# Editing a minibinder against a bacterial thiamine ABC transporter ATP-binding protein

Target sequence: MIEIKKLHIALDDWQLTADLSLAQGQFCALIGPSGAGKSTILNAIAGFLPIGPGQIRINGQDLAPLPPAARPVAMLFQEHNLFAHMSIADNVALGINPSLKLTVAEQGAVAEALDQVGLTDMGNRLPRALSGGQRQRASLARAMLRKKDVLLLDEPFAALGPALRKEMLALVADLSRQNGQTVIMVTHHPEDAKIASDITALVDEGHIAQCGRTDAVFASPCEALKRYLGL

Starting binder: DDDEDEEAIEFLAYYLGTDDPDYALEILKIFRGSDPDDQFEGLREFAKDKKLDKDDTEELFELYFQFLNHPKLFKEIFKN

Predicted structure:
């Protein structure tokens, strides 16, 4: 599904090299110290950093010649970015039909997305009538309606308290699996990887120092991972 | 500045996959609007005026959300 082969990114006096392969539907967590290159990998996939030919493929398609807008990826944002003058249903509908002239099927998809994130019957409310956690759920519903093959999460839900963050991570993992999406999440919290991911990769000093099934990686951490975890 | 506009125009054109710098410049002017509601309505009007299809309109709004959320990549280029 996702193939990263001999990825090389050089930025001023810093560089990243990476190899990573994900099957369709896998949820990968990138963990590691700040500045190690986690977000650089996401930005390379998203197209914010130039890559060489064949370094990143999604479903066999080389991303290098594709503009970011044509790539089969979506990003979940930290901020809810709901428009205050529009109802929650209209905000969510931007994910499926930005004209907001919805077919009956599209109206049903919006209602289902709201139900999946626990906002049943709240579609007519304005964002100011929702809690911060409910606004995050609405933003997630909008992102999931885009139904891109790959979902990119850069430190998702970092502004939420620990319990709500765990709940939202579990929800994203459940919804992405239901949609058959492949996920790459950057986090500096090892517990996020344990909650949501199938695969964990430790990014350290510009390279992937360990990668494998999440339970196996934490059961037999390499020396770099032990240092990161404080073991 | 003209140098800041050139970098922003080049990035927008790259992101969208267009070779029309005036197209990218119109979007840049909308991004430099006074607040998110004005920016949002400007993008809707732009999409309607250019007769963007559903997919292109979705990617335009995705780019806008990136602009709002990732200041490190966009901060120097898209600041008002």
């Amino acid at each position: 599904m996702i193939e990263i082969k001999k990825l090389h990114i050089a930025l001023d006096d810093w560089q990243l090299t990476a190899d990573l392969s994900l099957a369709q539907g896998q949820f990968c967590a990138l963990i590691g110290p700040s500045g190690a290159g986690k977000s650089t990998i996401l930005n390379a996939i998203a197209g914010f950093l130039p890559i060489g030919p064949g370094q990143i493929r999604i479903n066999g398609q080389d991303l290098a010649p594709l503009p970011p807008a044509a790539r089969p990826v979506a990003m979940l944002f930290q901020e809810h970015n709901l428009f205050a003058h529009m109802s929650i249903a209209d905000n969510v509908a931007l994910g499926i039909n930005p004209s907001l002239k919805l077919t009956v099927a599209e109206q049903g998809a919006v209602a289902e997305a709201l139900d999946q994130v626990g906002l049943t019957d709240m579609g007519n409310r304005l964002p100011r009538a929702l809690s911060g956690g409910q606004r995050q759920r609405a933003s997630l519903a909008r992102a999931m309606l885009r139904k891109k093959d790959v979902l990119l999460l850069d430190e998702p839900f970092a502004a939420l308290g620990p319990a709500l963050r765990k709940e939202m991570l579990a929800l994203v993992a459940d919804l992405s699996r239901q949609n058959g999406q492949t996920v790459i999440m950057v986090t500096h919290h090892p517990e996020d990887a344990k909650i949501a991911s199938d695969i964990t990769a430790l990014v350290d000093e510009g390279h992937i120092a360990q990668c494998g099934r999440t339970d196996a990686v934490f059961a037999s951490p390499c020396e770099a991972l032990k240092r990161y975890l404080g073991l | 500045d003209d140098d800041e506009d050139e970098e922003a125009i080049e990035f927008l054109a790259y992101y969208l996959g267009t070779d029309d710098p005036d197209y990218a410049l119109e979007i840049l002017k909308i991004f430099r609007g006074s607040d998110p509601d004005d920016q949002f309505e400007g993008l809707r009007e732009f999409a309607k005026d250019k007769k963007l299809d559903k997919d292109d309109t979705e990617e335009l709004f995705e780019l806008y959300f990136q602009f709002l959320n990732h200041p490190k990549l966009f901060k120097e280029i898209f600041k008002n």

Every structure and outcome here came from computational prediction, with nothing measured at the bench.

## Arg44→Tyr

The first variant edited Arg44 in the binder's helix 3, which grazed the target loop of Pro98, Ser99 and Leu100. Tyrosine was predicted to impair binding. The variant could not be placed reliably on the target, leaving the cause unclear. The starting design remained the parent, the best design so far and the basis for the next edit.

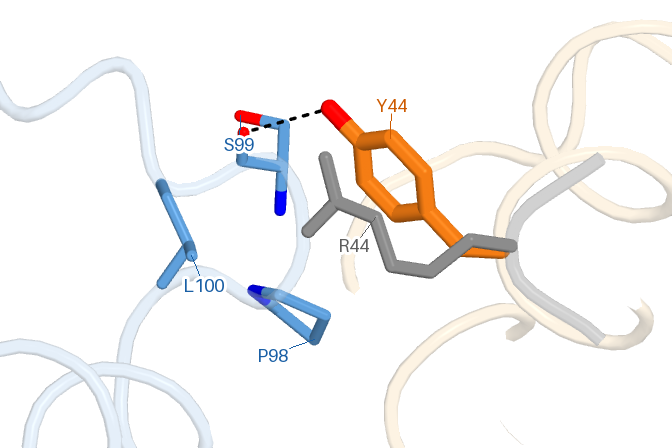
Arg44→Tyr, with the old side chain gray, the new one orange, and target Pro98, Ser99 and Leu100 blue. In every panel, a dashed line is a polar contact in that particular model; only those that persist from model to model count as bonds in the text.

## Arg44→Phe

The same arginine, lightly touching that loop, next became phenylalanine. Predicted binding again diminished, and the edit was dropped. This complex was also too uncertain to interpret.

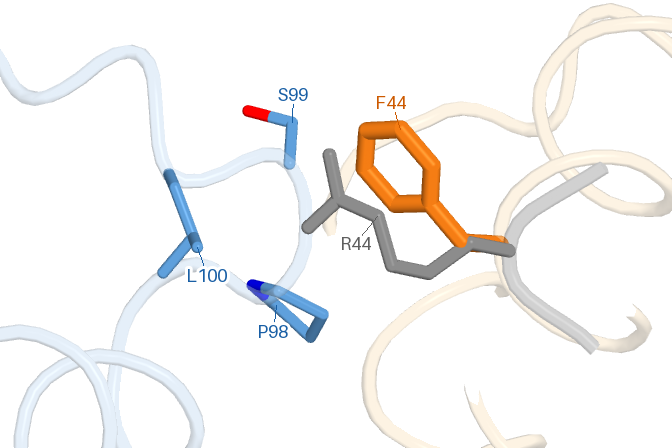
Arg44→Phe beside target Pro98, Ser99 and Leu100.

## Phe61→Val

Valine replaced Phe61, which rested on target Pro98 from the binder's helix 4. The edit was predicted to improve binding and was carried forward. Val61 still met Pro98, although binder Lys54 lost a hydrogen bond to the backbone of target Ile96. A smaller side chain may have fitted more easily, but the contacts alone did not explain the gain.

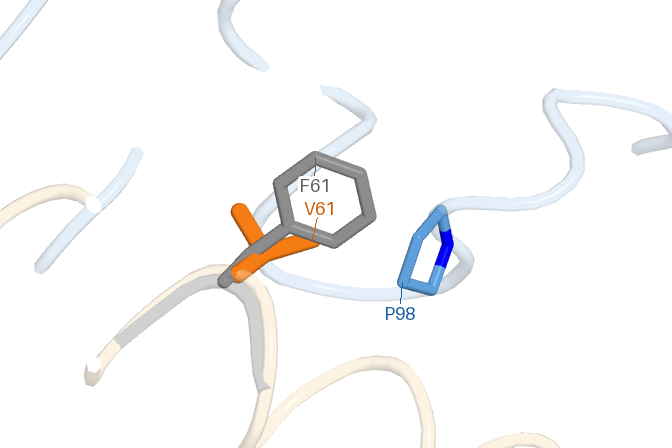
Phe61→Val next to target Pro98.

## Phe40→Ile + His70→Gln

Phe40 in helix 3 lay against target Phe83, Met86 and Leu94, while His70, in a binder loop, brushed target Met75 and Phe77. Together, isoleucine and glutamine boosted predicted binding, giving a new parent.

Ile40 kept Phe83 and Met86, and Gln70 skimmed target Asn43, Phe48 and Phe77. Binder Asp37 and Glu41 gained hydrogen bonds to the target's Ala84 backbone and His85, respectively. Helix 3 may have settled closer, though neither edit could be credited alone.

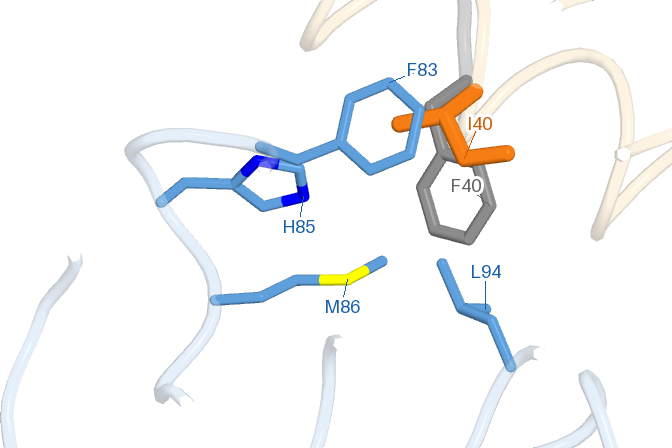
Phe40→Ile among target Phe83, His85, Met86 and Leu94.

## Leu16→Val + Glu59→Phe + Asn69→Phe

Leu16 in helix 1 just reached target Pro67 and Ala69. In helix 4, Glu59 touched target Ala69 and formed salt bridges with Arg146 and Lys148, while Asn69 met target Phe77 and Glu79 and hydrogen-bonded to Asn81. The triple edit was predicted to impair binding severely and was discarded.

Val16 had no stable contact, and both phenylalanines packed against the target without the former polar bonds. Binder Phe11, Tyr14 and Tyr15 each lost a contact, suggesting that the combination displaced helix 1.

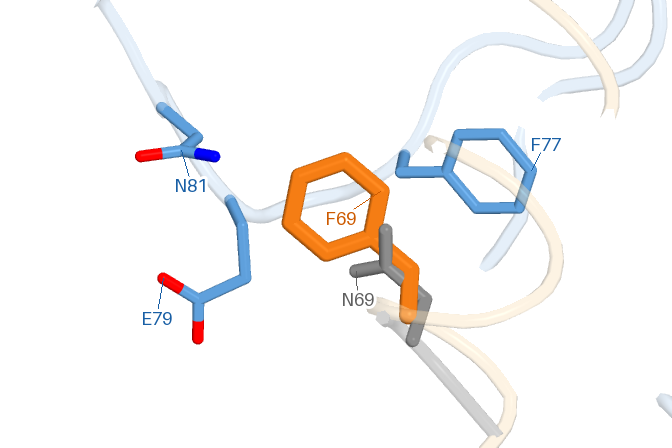
Asn69→Phe with target Phe77, Glu79 and Asn81.

## Phe65→Ile

Phe65 in helix 4, packed against target Phe83 and Arg142, became isoleucine. Predicted binding improved, and this variant became the parent. Ile65 retained both partners, binder Leu68 reached Phe83, and binder Asp37 added contacts with target Ala84 and His85. Binder Ile40 and Val61 each lost a contact, but removing the ring probably allowed a snugger fit around Phe83.

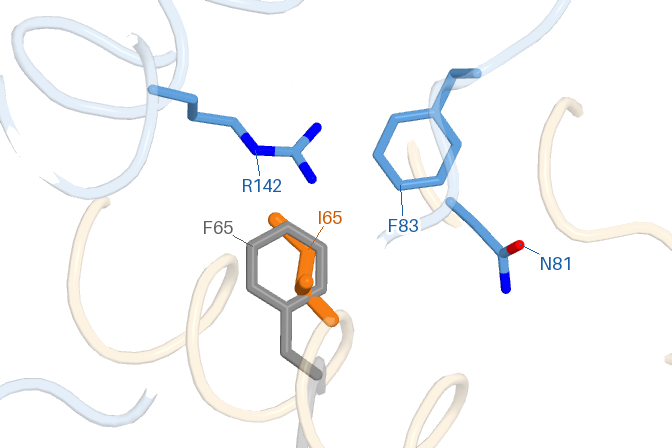
Phe65→Ile near target Asn81, Phe83 and Arg142.

## Glu58→Leu

Glu58 in helix 4 touched target Pro98 and formed a salt bridge with Arg146. Leucine was predicted to boost binding and was kept. It nestled against target Gly95, Ile96 and Pro98, while binder Ile40 and Val61 regained target Met86 and Pro98, respectively. Broader nonpolar packing apparently outweighed the lost charge pair.

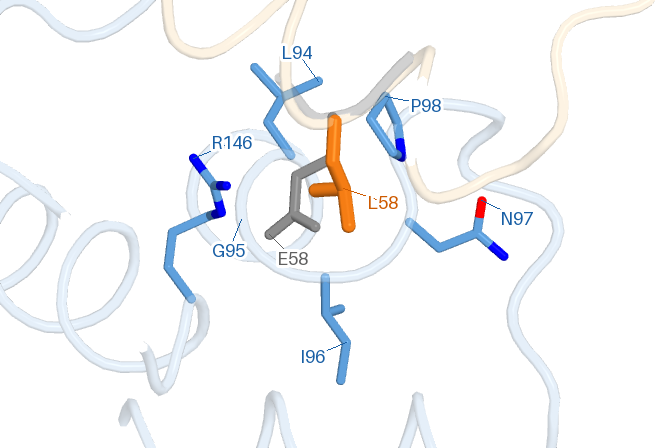
Glu58→Leu with target Gly95, Ile96, Pro98 and Arg146.

## Ile40→Thr

Threonine replaced binder Ile40, which sat against target Phe83 and Met86. Predicted binding diminished sharply, so isoleucine stayed. Thr40 reached only Phe83, binder Pro36 lost that residue, and binder Arg44 lost its hydrogen bonds to the target backbone. Threonine was probably too small and polar for this hydrophobic patch.

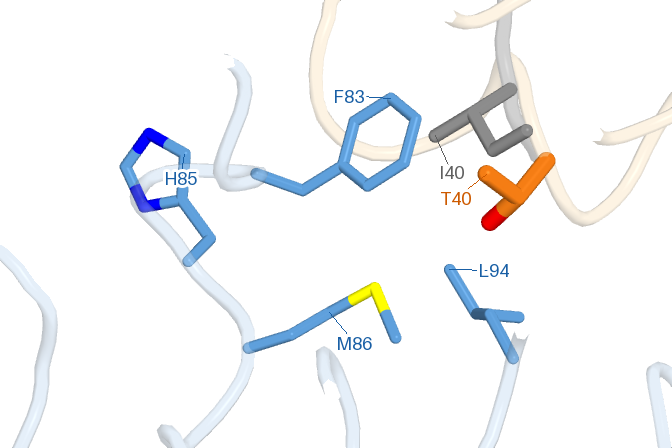
Ile40→Thr among target Phe83, His85, Met86 and Leu94.

## Thr57→Ser

Thr57 in helix 4, which leaned on target Pro98, was trimmed to serine. Predicted binding was essentially unchanged, and the parent stood. Ser57 still touched Pro98, suggesting that threonine's methyl group contributed little.

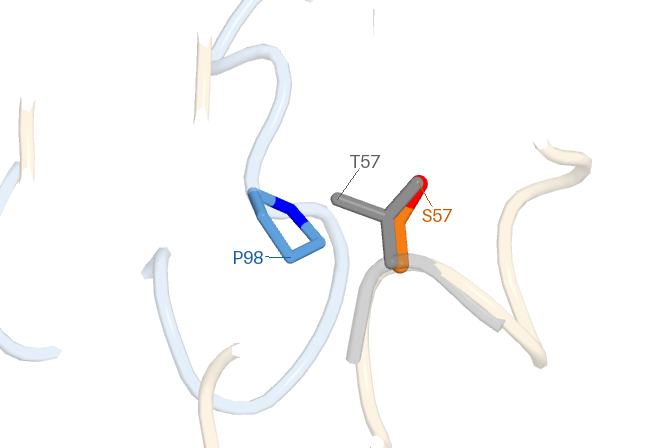
Thr57→Ser beside target Pro98.

## Arg44→Pro

In the current parent, Arg44 hydrogen-bonded to the backbone of target Pro98 and Ser99 and lay along Leu100. Proline was predicted to impair binding greatly and was rejected. It touched Pro98 and Ser99 but could not donate hydrogen bonds. That loss, perhaps compounded by strain in helix 3, was the likely cause.

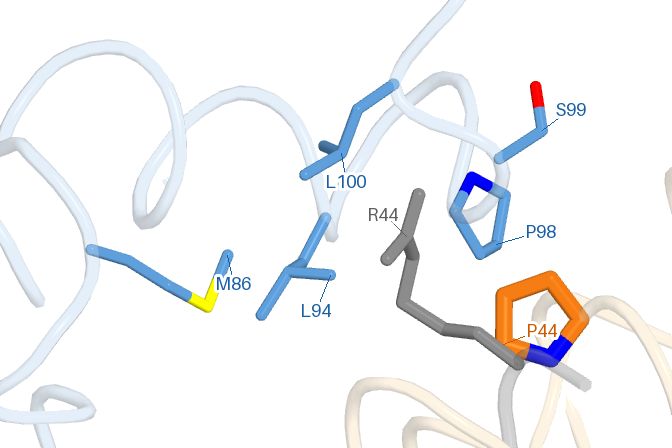
Arg44→Pro facing target Pro98, Ser99 and Leu100.

## Leu16→Phe + Arg44→Leu

This variant edited binder Leu16, at the fringe of target Pro67 and Ala69, along with Arg44, which gripped the target's Pro98 loop. The pair diminished predicted binding and was set aside. Phe16 packed against Ala69, while Leu44 kept only Pro98. Losing arginine's hydrogen bonds plausibly mattered again, although the two edits were not tested separately.

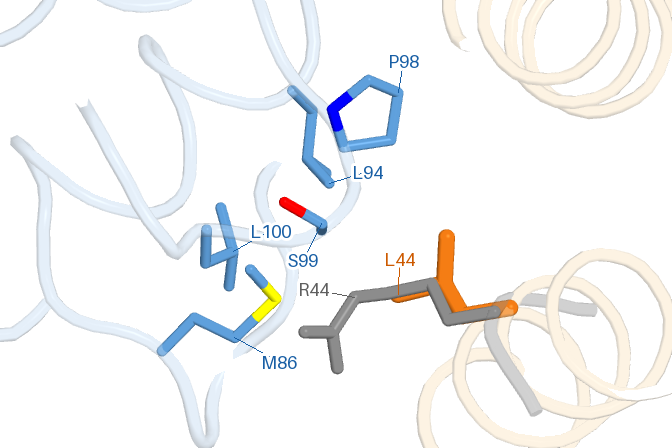
Arg44→Leu near target Pro98, Ser99 and Leu100.

## Tyr14→Lys + Glu59→Ile

Tyr14 in helix 1 hydrogen-bonded to the backbone of target Gly47 and rested on Pro68. Binder Glu59 engaged target Ala69, Arg146 and Lys148. Replacing both was predicted to impair binding, so the parent was retained. Lys14 only grazed target Pro67 and Pro68, and Ile59 kept Ala69 without the salt bridges. Either the missing tyrosine or the branched isoleucine could have been responsible.

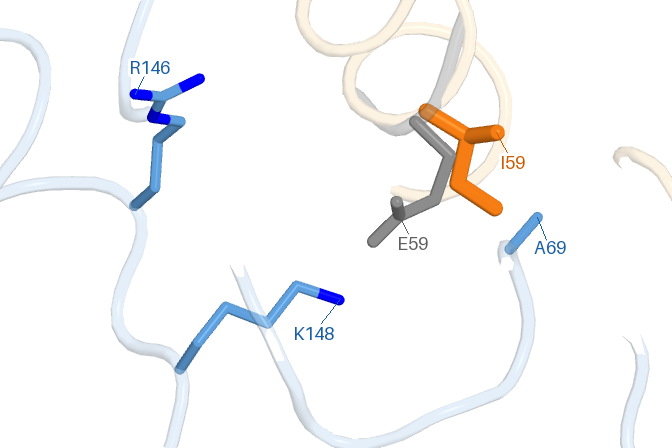
Glu59→Ile with target Ala69, Arg146 and Lys148.

## Glu59→Tyr

Binder Glu59, with its salt bridges and its contact with target Ala69, was now edited alone. Tyrosine diminished predicted binding steeply and was not adopted. Its ring lay on target Pro68 and Ala69, while binder Tyr15 lost both its packing and its backbone hydrogen bond with Ala69. The new ring seemingly crowded helix 1, as Phe59 may have done earlier.

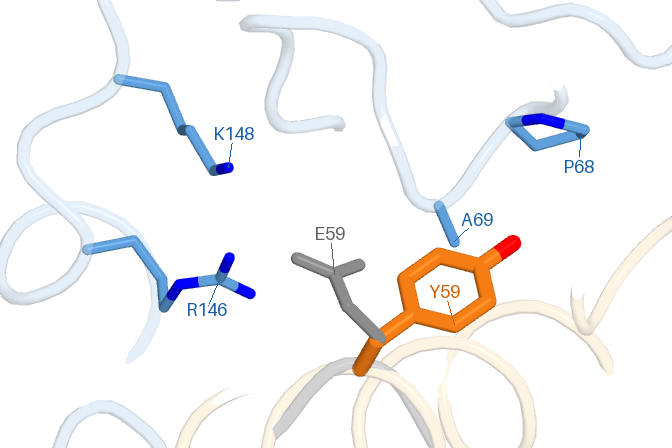
Glu59→Tyr with target Pro68, Ala69, Arg146 and Lys148.

## Gln70→Ile

Isoleucine replaced the binder's loop residue Gln70, by now packed against target Phe77. The edit was predicted to impair binding strongly, and glutamine stayed. Ile70 found no lasting partner, and binder Asp37, Ile40 and Arg44 all lost contacts. Such distant losses suggested a shift in how the whole binder sat.

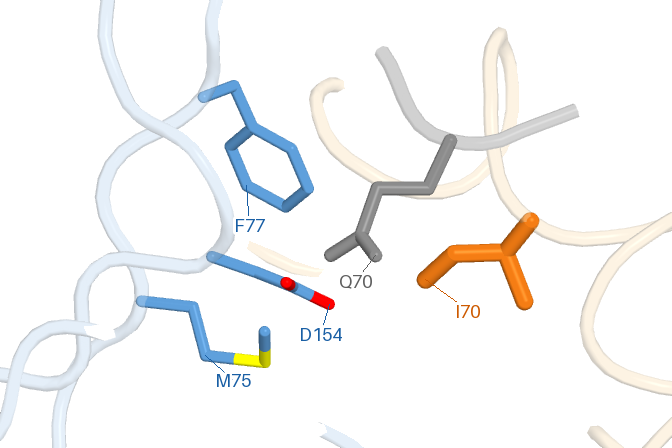
Gln70→Ile near target Met75, Phe77 and Asp154.

## Glu59→Ser

Serine took the place of binder Glu59, the partner of target Ala69, Arg146 and Lys148. Predicted binding held about level, and the parent remained. Ser59 merely brushed Ala69, while binder Leu58 picked up Arg146. The salt bridges thus appeared dispensable, pointing to bulk as tyrosine's problem at this position.

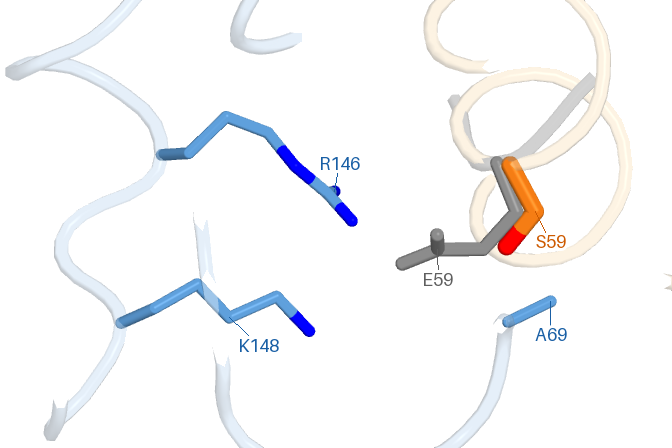
Glu59→Ser beside target Ala69, Arg146 and Lys148.

## Glu6→Lys + Glu59→Ser + Tyr64→Leu

The same serine edit was combined with edits to Glu6 in helix 1, which had no stable target contact, and Tyr64 in helix 4, which touched target Phe83. Little change in binding was predicted, and none was kept. Neither Lys6 nor Leu64 engaged the target consistently, and Ser59 did so only lightly. Other binder residues around Phe83 may have made Tyr64 expendable.

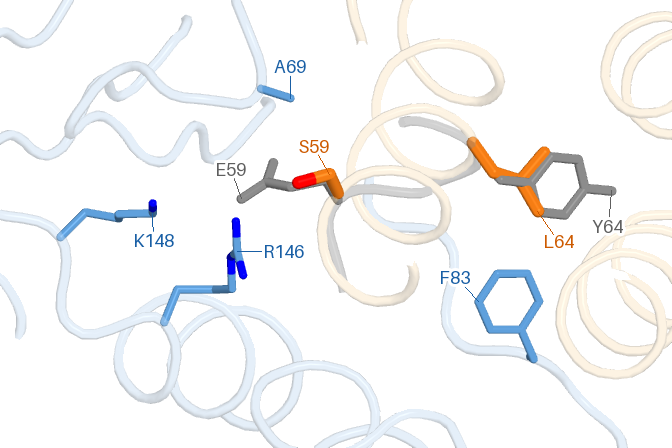
Glu59→Ser + Tyr64→Leu with target Ala69, Phe83, Arg146 and Lys148.

## Asn69→His

Binder Asn69 lay against target Phe77 and Glu79 and hydrogen-bonded to both the backbone and side chain of Asn81. Histidine was predicted to diminish binding and was dropped. It touched all three residues but made neither bond, much like Phe69 earlier. The small amide probably offered a geometry that the rings could not match.

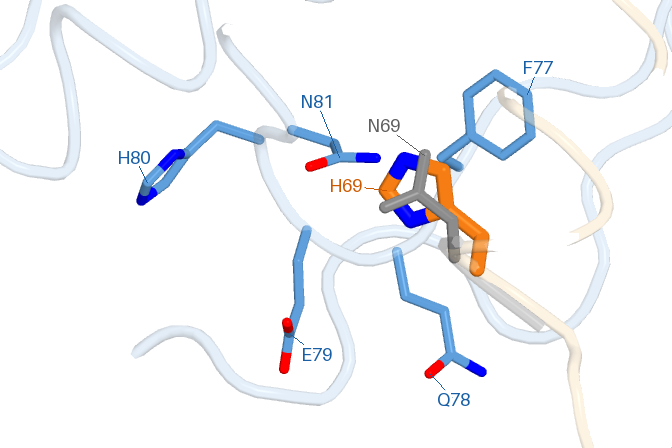
Asn69→His alongside target Phe77, Glu79 and Asn81.

## Glu7→Arg + Pro21→Asp + Lys54→Leu

Glu7 in helix 1 and Pro21 in helix 2 lacked stable target contacts, whereas Lys54 in helix 4 touched target Asn97 and formed a salt bridge with Glu106. The three edits were predicted to improve binding and were carried forward. Leu54 kept Asn97 without the salt bridge, and Arg7 and Asp21 found no steady partners. The contacts revealed neither a reason for the gain nor which edit supplied it.

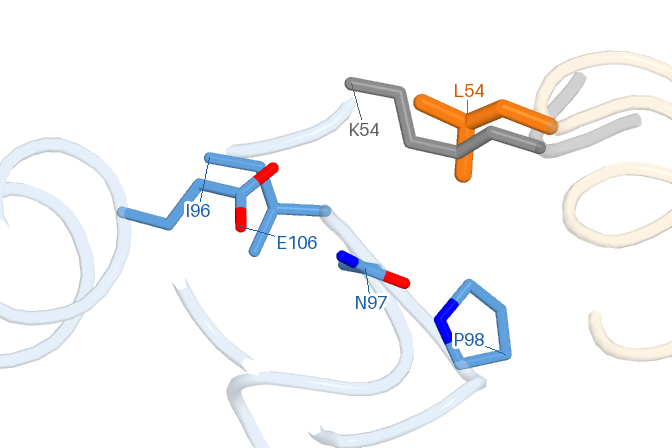
Lys54→Leu with target Ile96, Asn97, Pro98 and Glu106.

## The resulting design

The last variant was the best overall, predicted to bind far better than the start, with a confidently modelled interface. It carried Glu7→Arg + Pro21→Asp + Phe40→Ile + Lys54→Leu + Glu58→Leu + Phe61→Val + Phe65→Ile + His70→Gln.

Final binder: DDDEDERAIEFLAYYLGTDDDDYALEILKIFRGSDPDDQIEGLREFAKDKKLDLDDTLELVELYIQFLNQPKLFKEIFKN

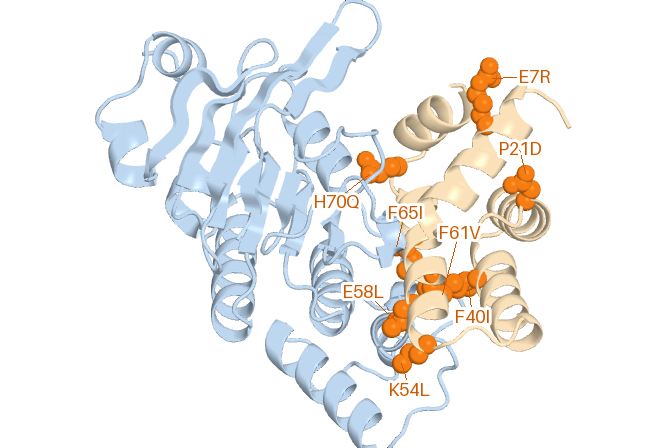
The final complex, with the target pale blue, the binder pale orange and side chains that differ from the start as orange spheres.

## What this target wants from a binder

The predictions favored aliphatic side chains at two patches: binder Ile40 and Ile65 around target Phe83, and binder Leu58 and Val61 at target Pro98. Polar bonds flanked them, from binder Asp37 and Glu41 to target His85, binder Arg44 to the target backbone at Pro98 and Ser99, and binder Asn69 to target Asn81. Binder Phe11, Tyr14, Tyr15 and the hydrophobic face of helix 5 covered target Phe48, Pro68 and Ala69.

The salt bridges from binder positions 54, 58 and 59 appeared expendable, and serine was tolerated at 57 and 59. The predictions disfavored an aromatic ring at 59 or 69, threonine at 40, isoleucine at 70, and every variant that replaced Arg44.